Designing a minibinder against ribosome-binding factor A

The surface considered here, on ribosome-binding factor A from a Gemmatimonadota bacterium, runs from a helix near the start of the chain, across β-strands and loops, to a helix near the end. It mixes charged and polar side chains with hydrophobic ones. The binder is a helical protein of 69 residues.

Target sequence: MPPNRRTVRLNQLLREELARLIQTEIKDPRVASVTVTRVEATRDMSYADVYVRTLTDEVPVDDAIAGLESAEGFVRRRLVRGLHLRRIPDFRFHADRALEHVQRIESLLDEALGESADDAGD

Starting binder sequence: MRRLRRVLYRLLGNPEDAFDAFLVFMLYRIRKAGPEERRRLMLEFNRNYGRMQRASPEELRAYIDREMA

A model of the two together, with the target as the first chain:
């Protein structure tokens, strides 16, 4: 049921490289606040499911996903150059919808920002 | 910073919540930053996300202590 060690290592490598490319190479403003939380490649490397979260409220996550989908070809070309993989999967982008965790993090962030919001006006 | 510190060290006090401390810390900094610093912070966050997800609570605390100094 859990992925084997080679698959775990590959997923981590893809996540790291995708995150780097999104932050440094993709010019689409819809992806400017995107972080990659998880990558799950299929065993045959036909597909990789890429889970993302937006870091700010400026762009809805569905718009960020549209931006990632429009950039997929660019991403694939760069991964070929940067990785020694025989095959680069087709990427499928998803919002990371672990709802309970998202709500918890947002609540904690709001708590932390409350002090900053009080200070920001002055 | 007092609220941020309170939240972060409450989370770091529980090993199961230590990664959430990293998430809150980085998202707080990103939300407060201007555009140039935000880009740098997003790169740092994405570069470190996987490593911090696997890090021990002690490593996570050390990172936060260093960055809060």
């Amino acid at each position: 049921m859990p992925p084997n060690r080679r698959t775990v290592r590959l997923n981590q490598l893809l996540r790291e490289e995708l995150a780097r490319l999104i932050q440094t190479e993709i010019k689409d403003p819809r992806v400017a606040s995107v972080t990659v939380t998880r990558v799950e490649a299929t065993r045959d490397m036909s597909y990789a499911d890429v889970y993302v979260r937006t870091l700010t409220d400026e762009v809805p996550v569905d718009d960020a996903i549209a931006g990632l989908e429009s950039a997929e070809g660019f991403v694939r070309r760069r991964l070929v150059r940067g990785l020694h993989l025989r095959r680069i999967p087709d990427f499928r982008f998803h919002a990371d919808r672990a709802l309970e965790h998202v709500q918890r993090i947002e609540s904690l962030l709001d708590e932390a920002l409350g002090e900053s919001a009080d200070d920001a006006g002055d | 910073m007092r609220r941020l510190r309170r939240v972060l060290y409450r989370l770091l006090g529980n090993p199961e919540d230590a990664f959430d401390a990293f998430l809150v810390f980085m998202l707080y900094r990103i939300r407060k930053a201007g555009p140039e610093e935000r880009r740098r912070l997003m790169l740092e966050f994405n570069r470190n996300y996987g490593r911090m997800q696997r890090a021990s609570p002690e490593e996570l605390r050390a990172y936060i202590d260093r960055e809060m100094a």

Nothing here was measured in a laboratory: every structure is predicted, and every outcome is a computed judgment of the interface. Each design is made from the best one so far, the current lead, and compared with it. The starting binder is the first lead, although it cannot be placed on the target with confidence.

The first design changes L23F in the binder's second helix, and predicted binding is stronger. With leucine there was no reliable arrangement to inspect, whereas Phe23 rests against the target's Arg53 and Ile105. A broad aromatic ring may bridge these strand and helix residues better than leucine can. This design becomes the current lead.

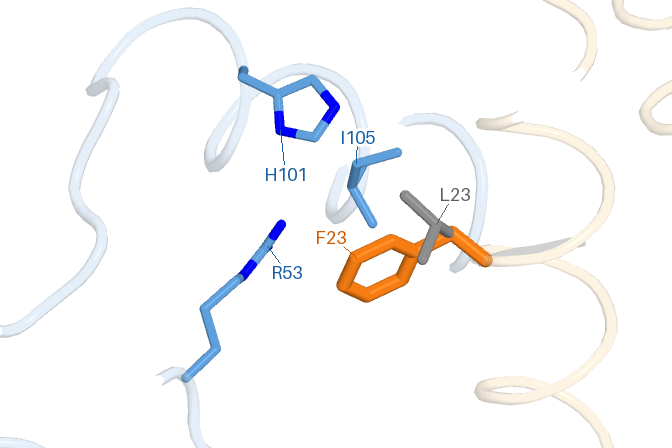
L23F beside the target's Arg53, His101 and Ile105, with the old side chain gray, the new one orange and target residues blue. Each close-up shows one of several predicted models, with close polar atoms joined by dashes; some don't hold up in repeat predictions, and the text doesn't count them.

With G50D, in the third helix, the modelled interaction gets much stronger. Gly50 only grazed the target's Arg15, but aspartate forms a salt bridge with it and also contacts Gln12. The charge pairing probably outweighs any repulsion from the target's nearby Glu16. Elsewhere, the binder's Arg31 gains a hydrogen bond to the backbone of target Leu55, its Arg38 reaches Thr56, and its Met42 replaces Asn46 against target Gln23. The change is carried forward.

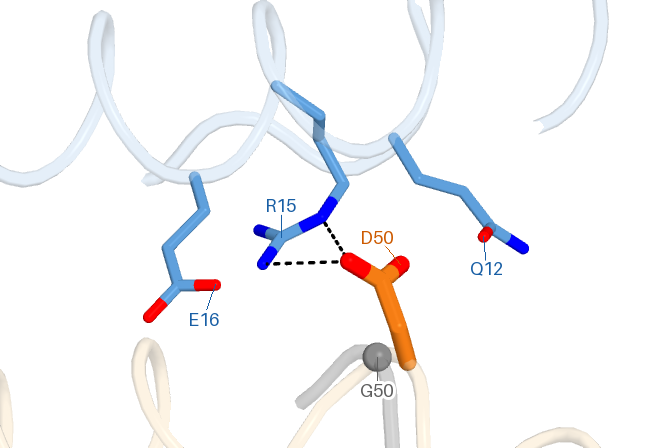
G50D with the target's Gln12, Arg15 and Glu16.

I30M, in the second helix, makes predicted binding weaker. Both side chains touch the target's Leu55, but the neighboring binder Arg31 loses its hydrogen bond to that residue and trades contact with Leu109 for Leu113. Compact, branched isoleucine may support this arrangement better than flexible methionine does.

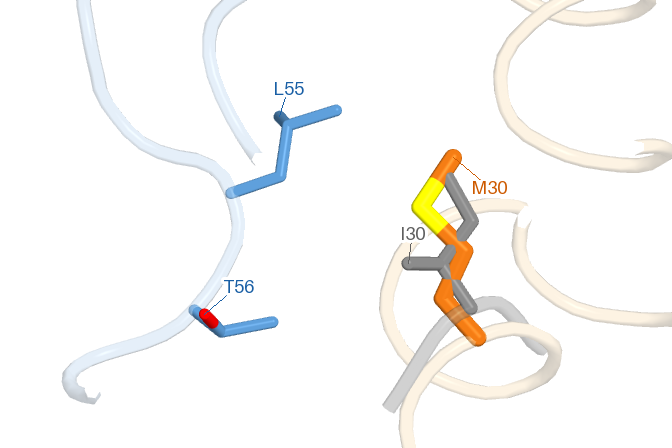
I30M near the target's Leu55 and Thr56.

The modelled interaction gets weaker with L43A. Leu43, in the third helix, lies against the target's Thr24, while alanine only brushes Gln23. A single methyl group seems too short to cover this part of the target's early helix.

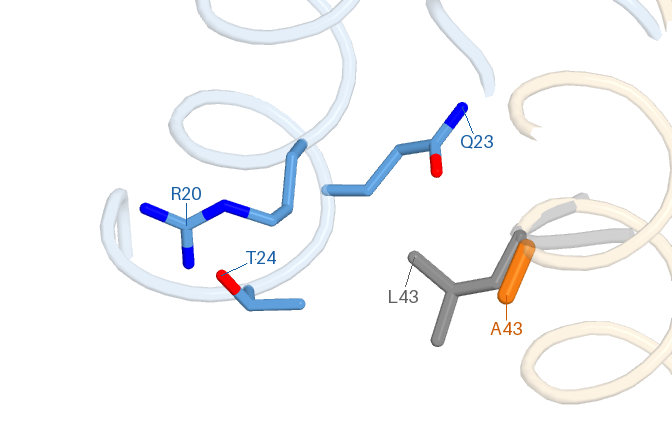
L43A with the target's Arg20, Gln23 and Thr24.

At the binder's amino terminus, M1F gives weaker predicted binding. Neither residue keeps a steady hold on the target, and the binder's Asp17 even gains contact with target Arg104. The contacts do not explain this result.

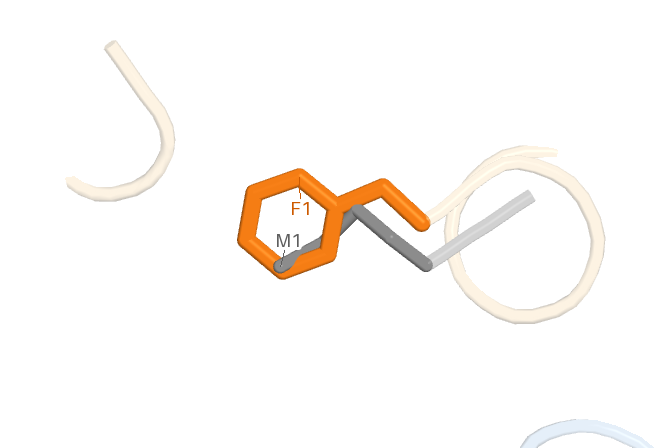
M1F, with no target residue close enough to be drawn.

R2H, in the first helix, leaves the modelled interaction about the same. Arginine skimmed Gly121 and Asp122 at the target's tail, and histidine makes no lasting contact, so little appears to be lost. The current lead stays.

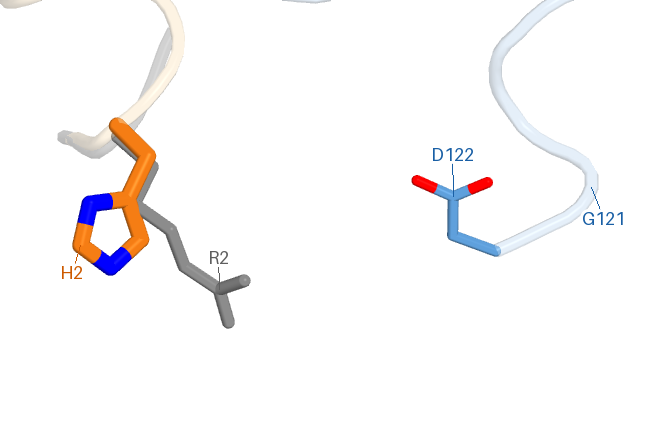
R2H near the target's Gly121 and Asp122.

After R54K, predicted binding is essentially unchanged. This third-helix arginine only just reached the target's Gln12. Lysine keeps the positive charge but loses that marginal contact, and it is not adopted.

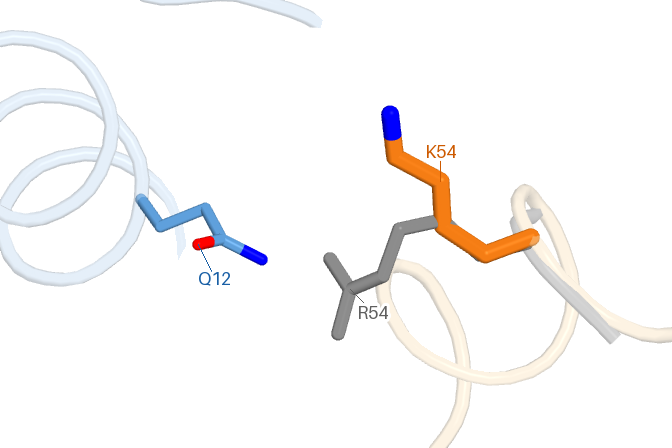
R54K near the target's Gln12.

D17E, in the loop between the first two helices, makes little difference to the modelled interaction. Aspartate forms a salt bridge with the target's Arg104, which the longer glutamate scarcely meets. This particular bridge seems dispensable, perhaps because the negative charge remains nearby. The lead keeps Asp17.

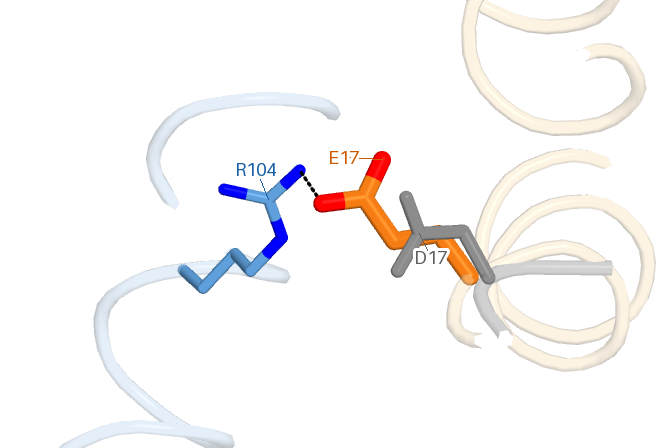
D17E with the target's Arg104.

Changing R38Q in the third helix makes the modelled interaction weaker. Arg38 lies along the target's Thr56 and pairs with Glu58 in the same loop. Glutamine, shorter and neutral, loses the salt bridge and most of the threonine contact, suggesting that this loop favors a long, positive partner.

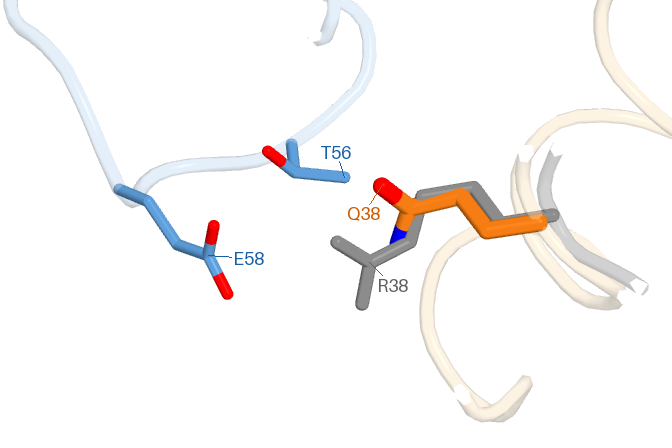
R38Q with the target's Thr56 and Glu58.

The next design combines F23Y/I30V/N46L, and predicted binding is much weaker. Tyr23 adds hydrogen bonds to the target's Arg53 and the Leu55 backbone, but the smaller Val30 no longer reaches Leu55. Asn46, in the third helix, had hydrogen bonds to target Arg15 and the Glu16 backbone. Leucine, whose side chain cannot form such bonds, lies against Gln23 and Thr35 instead. The binder's Arg31 also loses its backbone hydrogen bond, and its Arg38 leaves Thr56. These losses are plausible causes, but with three changes together none can be singled out.

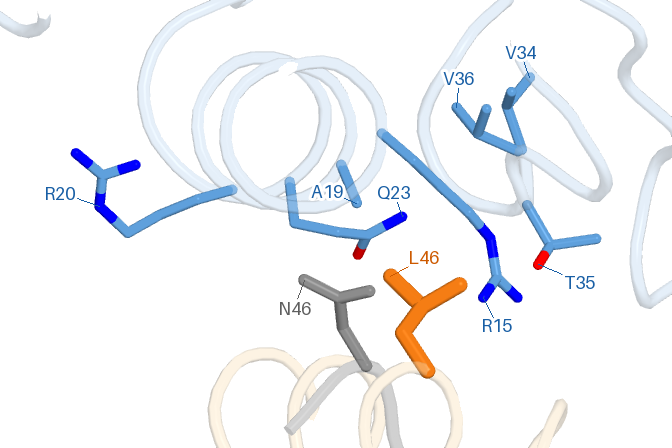
N46L amid the target's Arg15, Ala19, Arg20, Gln23, Val34, Thr35 and Val36.

With Y28L, in the second helix, the modelled interaction holds about steady. Tyrosine covers the target's Ala112 and Leu113, while leucine covers Leu109 and Leu113. Although the binder's Arg31 and Lys32 each lose a contact, this hydrophobic patch apparently accepts either side chain. Tyr28 stays in the lead.

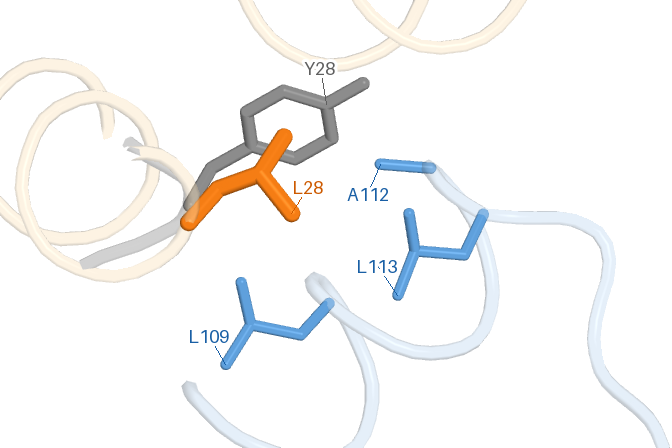
Y28L against the target's Leu109, Ala112 and Leu113.

D50Q makes predicted binding much weaker. Asp50 touched the target's Gln12 and paired with Arg15, whereas with glutamine the binder no longer has a dependable modelled position. Since aspartate outperforms both glycine and glutamine, its negative charge is probably important, although glutamine's extra length may also hurt.

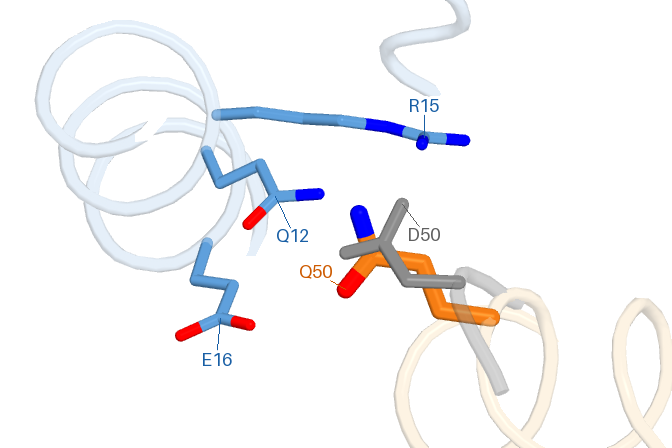
D50Q with the target's Gln12, Arg15 and Glu16.

In the second helix, K32Y leads to a weaker modelled interaction. Lysine and tyrosine both contact the target's Leu113, and the binder's Arg3 gains a salt bridge with target Asp118, so the contacts offer no clear reason. Losing a positive charge near the target's acidic tail is one possibility.

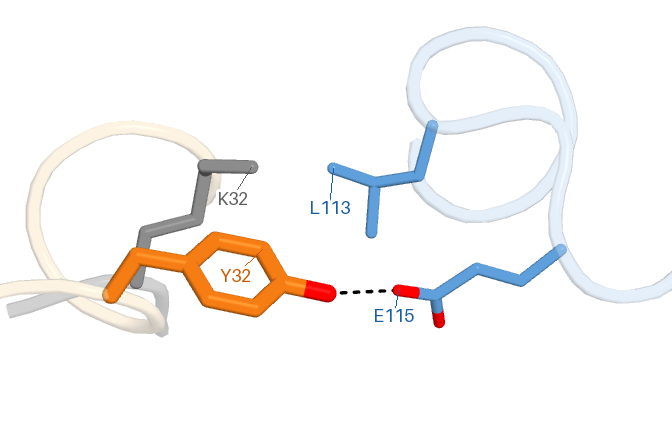
K32Y near the target's Leu113 and Glu115.

Predicted binding is weaker after Y49W, in the third helix. Tryptophan meets the same target residues as tyrosine, Arg15 and Thr37, but the binder's Phe45, one turn away, loses contact with target Thr35. The larger ring may disturb how this helix sits against the strand.

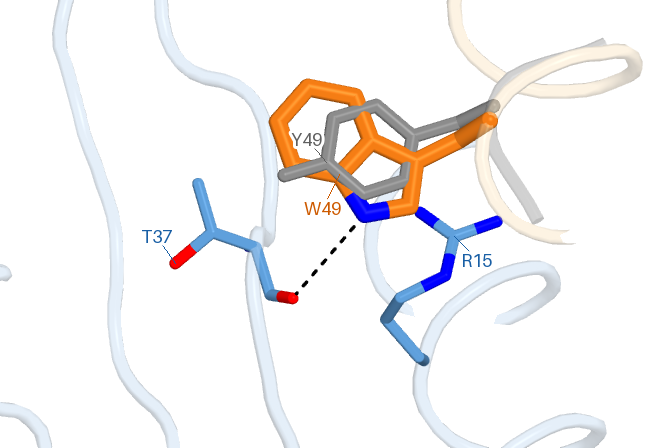
Y49W with the target's Arg15 and Thr37.

R3K, in the first helix, has no appreciable effect on the modelled interaction. Lysine keeps the contacts with the target's Ala112 and Gly114 but gives up Asp119 and a salt bridge with Asp122. The target's tail may be too mobile for such pairings to count for much. The lead retains arginine.

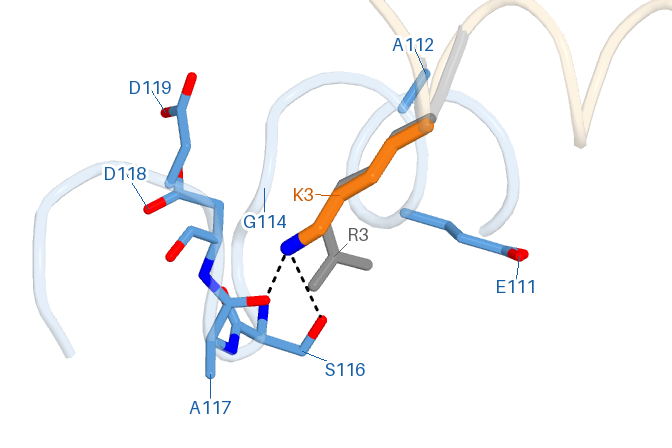
R3K beside the target's Glu111, Ala112, Gly114 and tail residues Ser116 to Asp119.

R39M leaves predicted binding much as it was. Arg39, in the third helix, lightly touches the target's Gln23 and Thr24. Methionine sits more firmly against Gln23, while the binder's Phe45 loses Thr35. The gain and loss may offset each other, and the change is not kept.

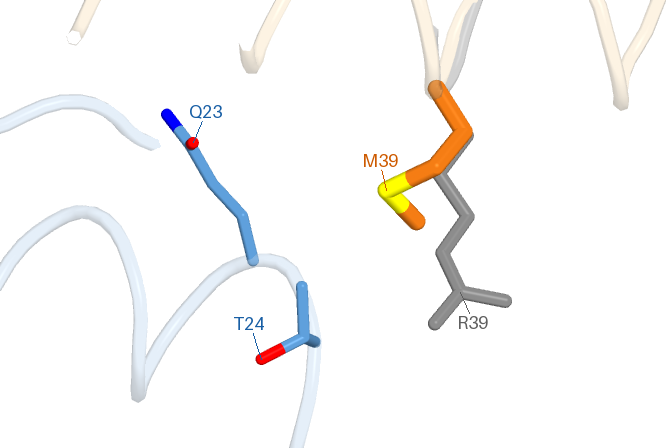
R39M with the target's Gln23 and Thr24.

Under the combination L11I/F23Y/R54K, the modelled interaction gets stronger. Ile11, in the first helix, contacts the target's Leu108 as leucine did, and Lys54, like arginine, only skims Gln12. Tyr23 keeps its ring against target His101 and Ile105 while adding a hydrogen bond to Arg53. That bond is an appealing explanation, and R54K alone had little effect, but F23Y is never tested by itself and also appeared in a much weaker combination. All three changes pass into the current lead.

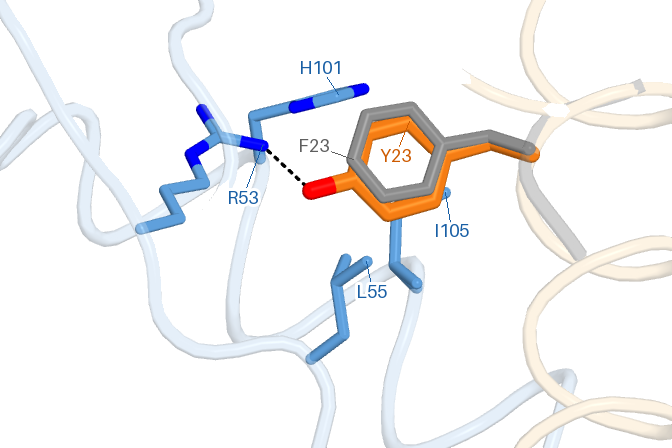
F23Y with the target's Arg53, Leu55, His101 and Ile105.

Y23L/L27Y/R31M alters three second-helix positions, and predicted binding is much weaker. Leu23 keeps the target's Ile105 but loses His101 and the hydrogen bond to Arg53. Tyr27 adds Ile105 to the Leu55 and Leu109 contacts that leucine made. Met31 touches target Leu109 and Leu113 but cannot reproduce arginine's salt bridge with Glu106 or its hydrogen bond to the Leu55 backbone. The added hydrophobic contacts seem not to compensate for the lost polar ones, though the blame cannot be divided among the changes.

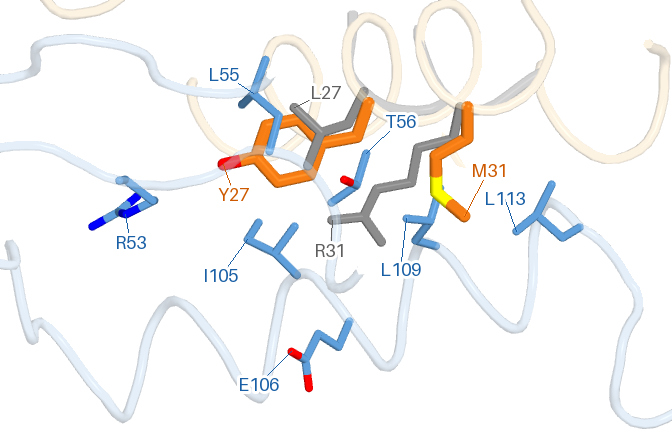
L27Y and R31M with the target's Arg53, Leu55, Thr56, Ile105, Glu106, Leu109 and Leu113.

The best design overall is the one produced by L11I/F23Y/R54K, which differs from the start by L11I/L23Y/G50D/R54K. Its predicted binding is much stronger than the starting binder's, and its interface is modelled with confidence.

Final binder sequence: MRRLRRVLYRILGNPEDAFDAFYVFMLYRIRKAGPEERRRLMLEFNRNYDRMQKASPEELRAYIDREMA

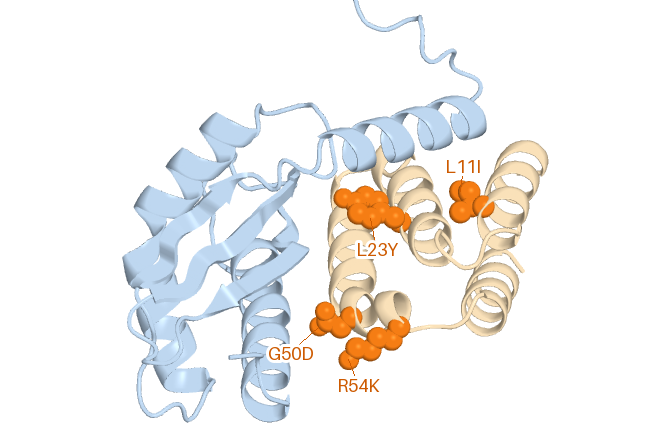
The final complex, with the target pale blue, the binder pale orange and side chains that differ from the start as orange spheres.

For this target, the predictions most clearly favor two binder features: aspartate at position 50, paired with target Arg15, and an aromatic ring at 23, between target Arg53 and Ile105. They also favor Arg38 facing target Glu58, Ile30 against Leu55, Leu43 against Thr24, Tyr49 by Arg15 and Thr37, and Lys32 beside Leu113. The binder's Arg31 and Asn46 supply polar contacts that look worth preserving, though they were changed only in combinations. Hydrophobic binder residues at 7, 11, 24, 27 and 28 cover the target's late helix, including Leu108 and Leu109, while positions 2, 3, 17, 28, 39 and 54 tolerate the replacements tried. The predictions argue against neutralizing positions 38 or 50, shrinking 43, substituting methionine at 30, or introducing bulkier aromatic side chains at 1, 32 or 49.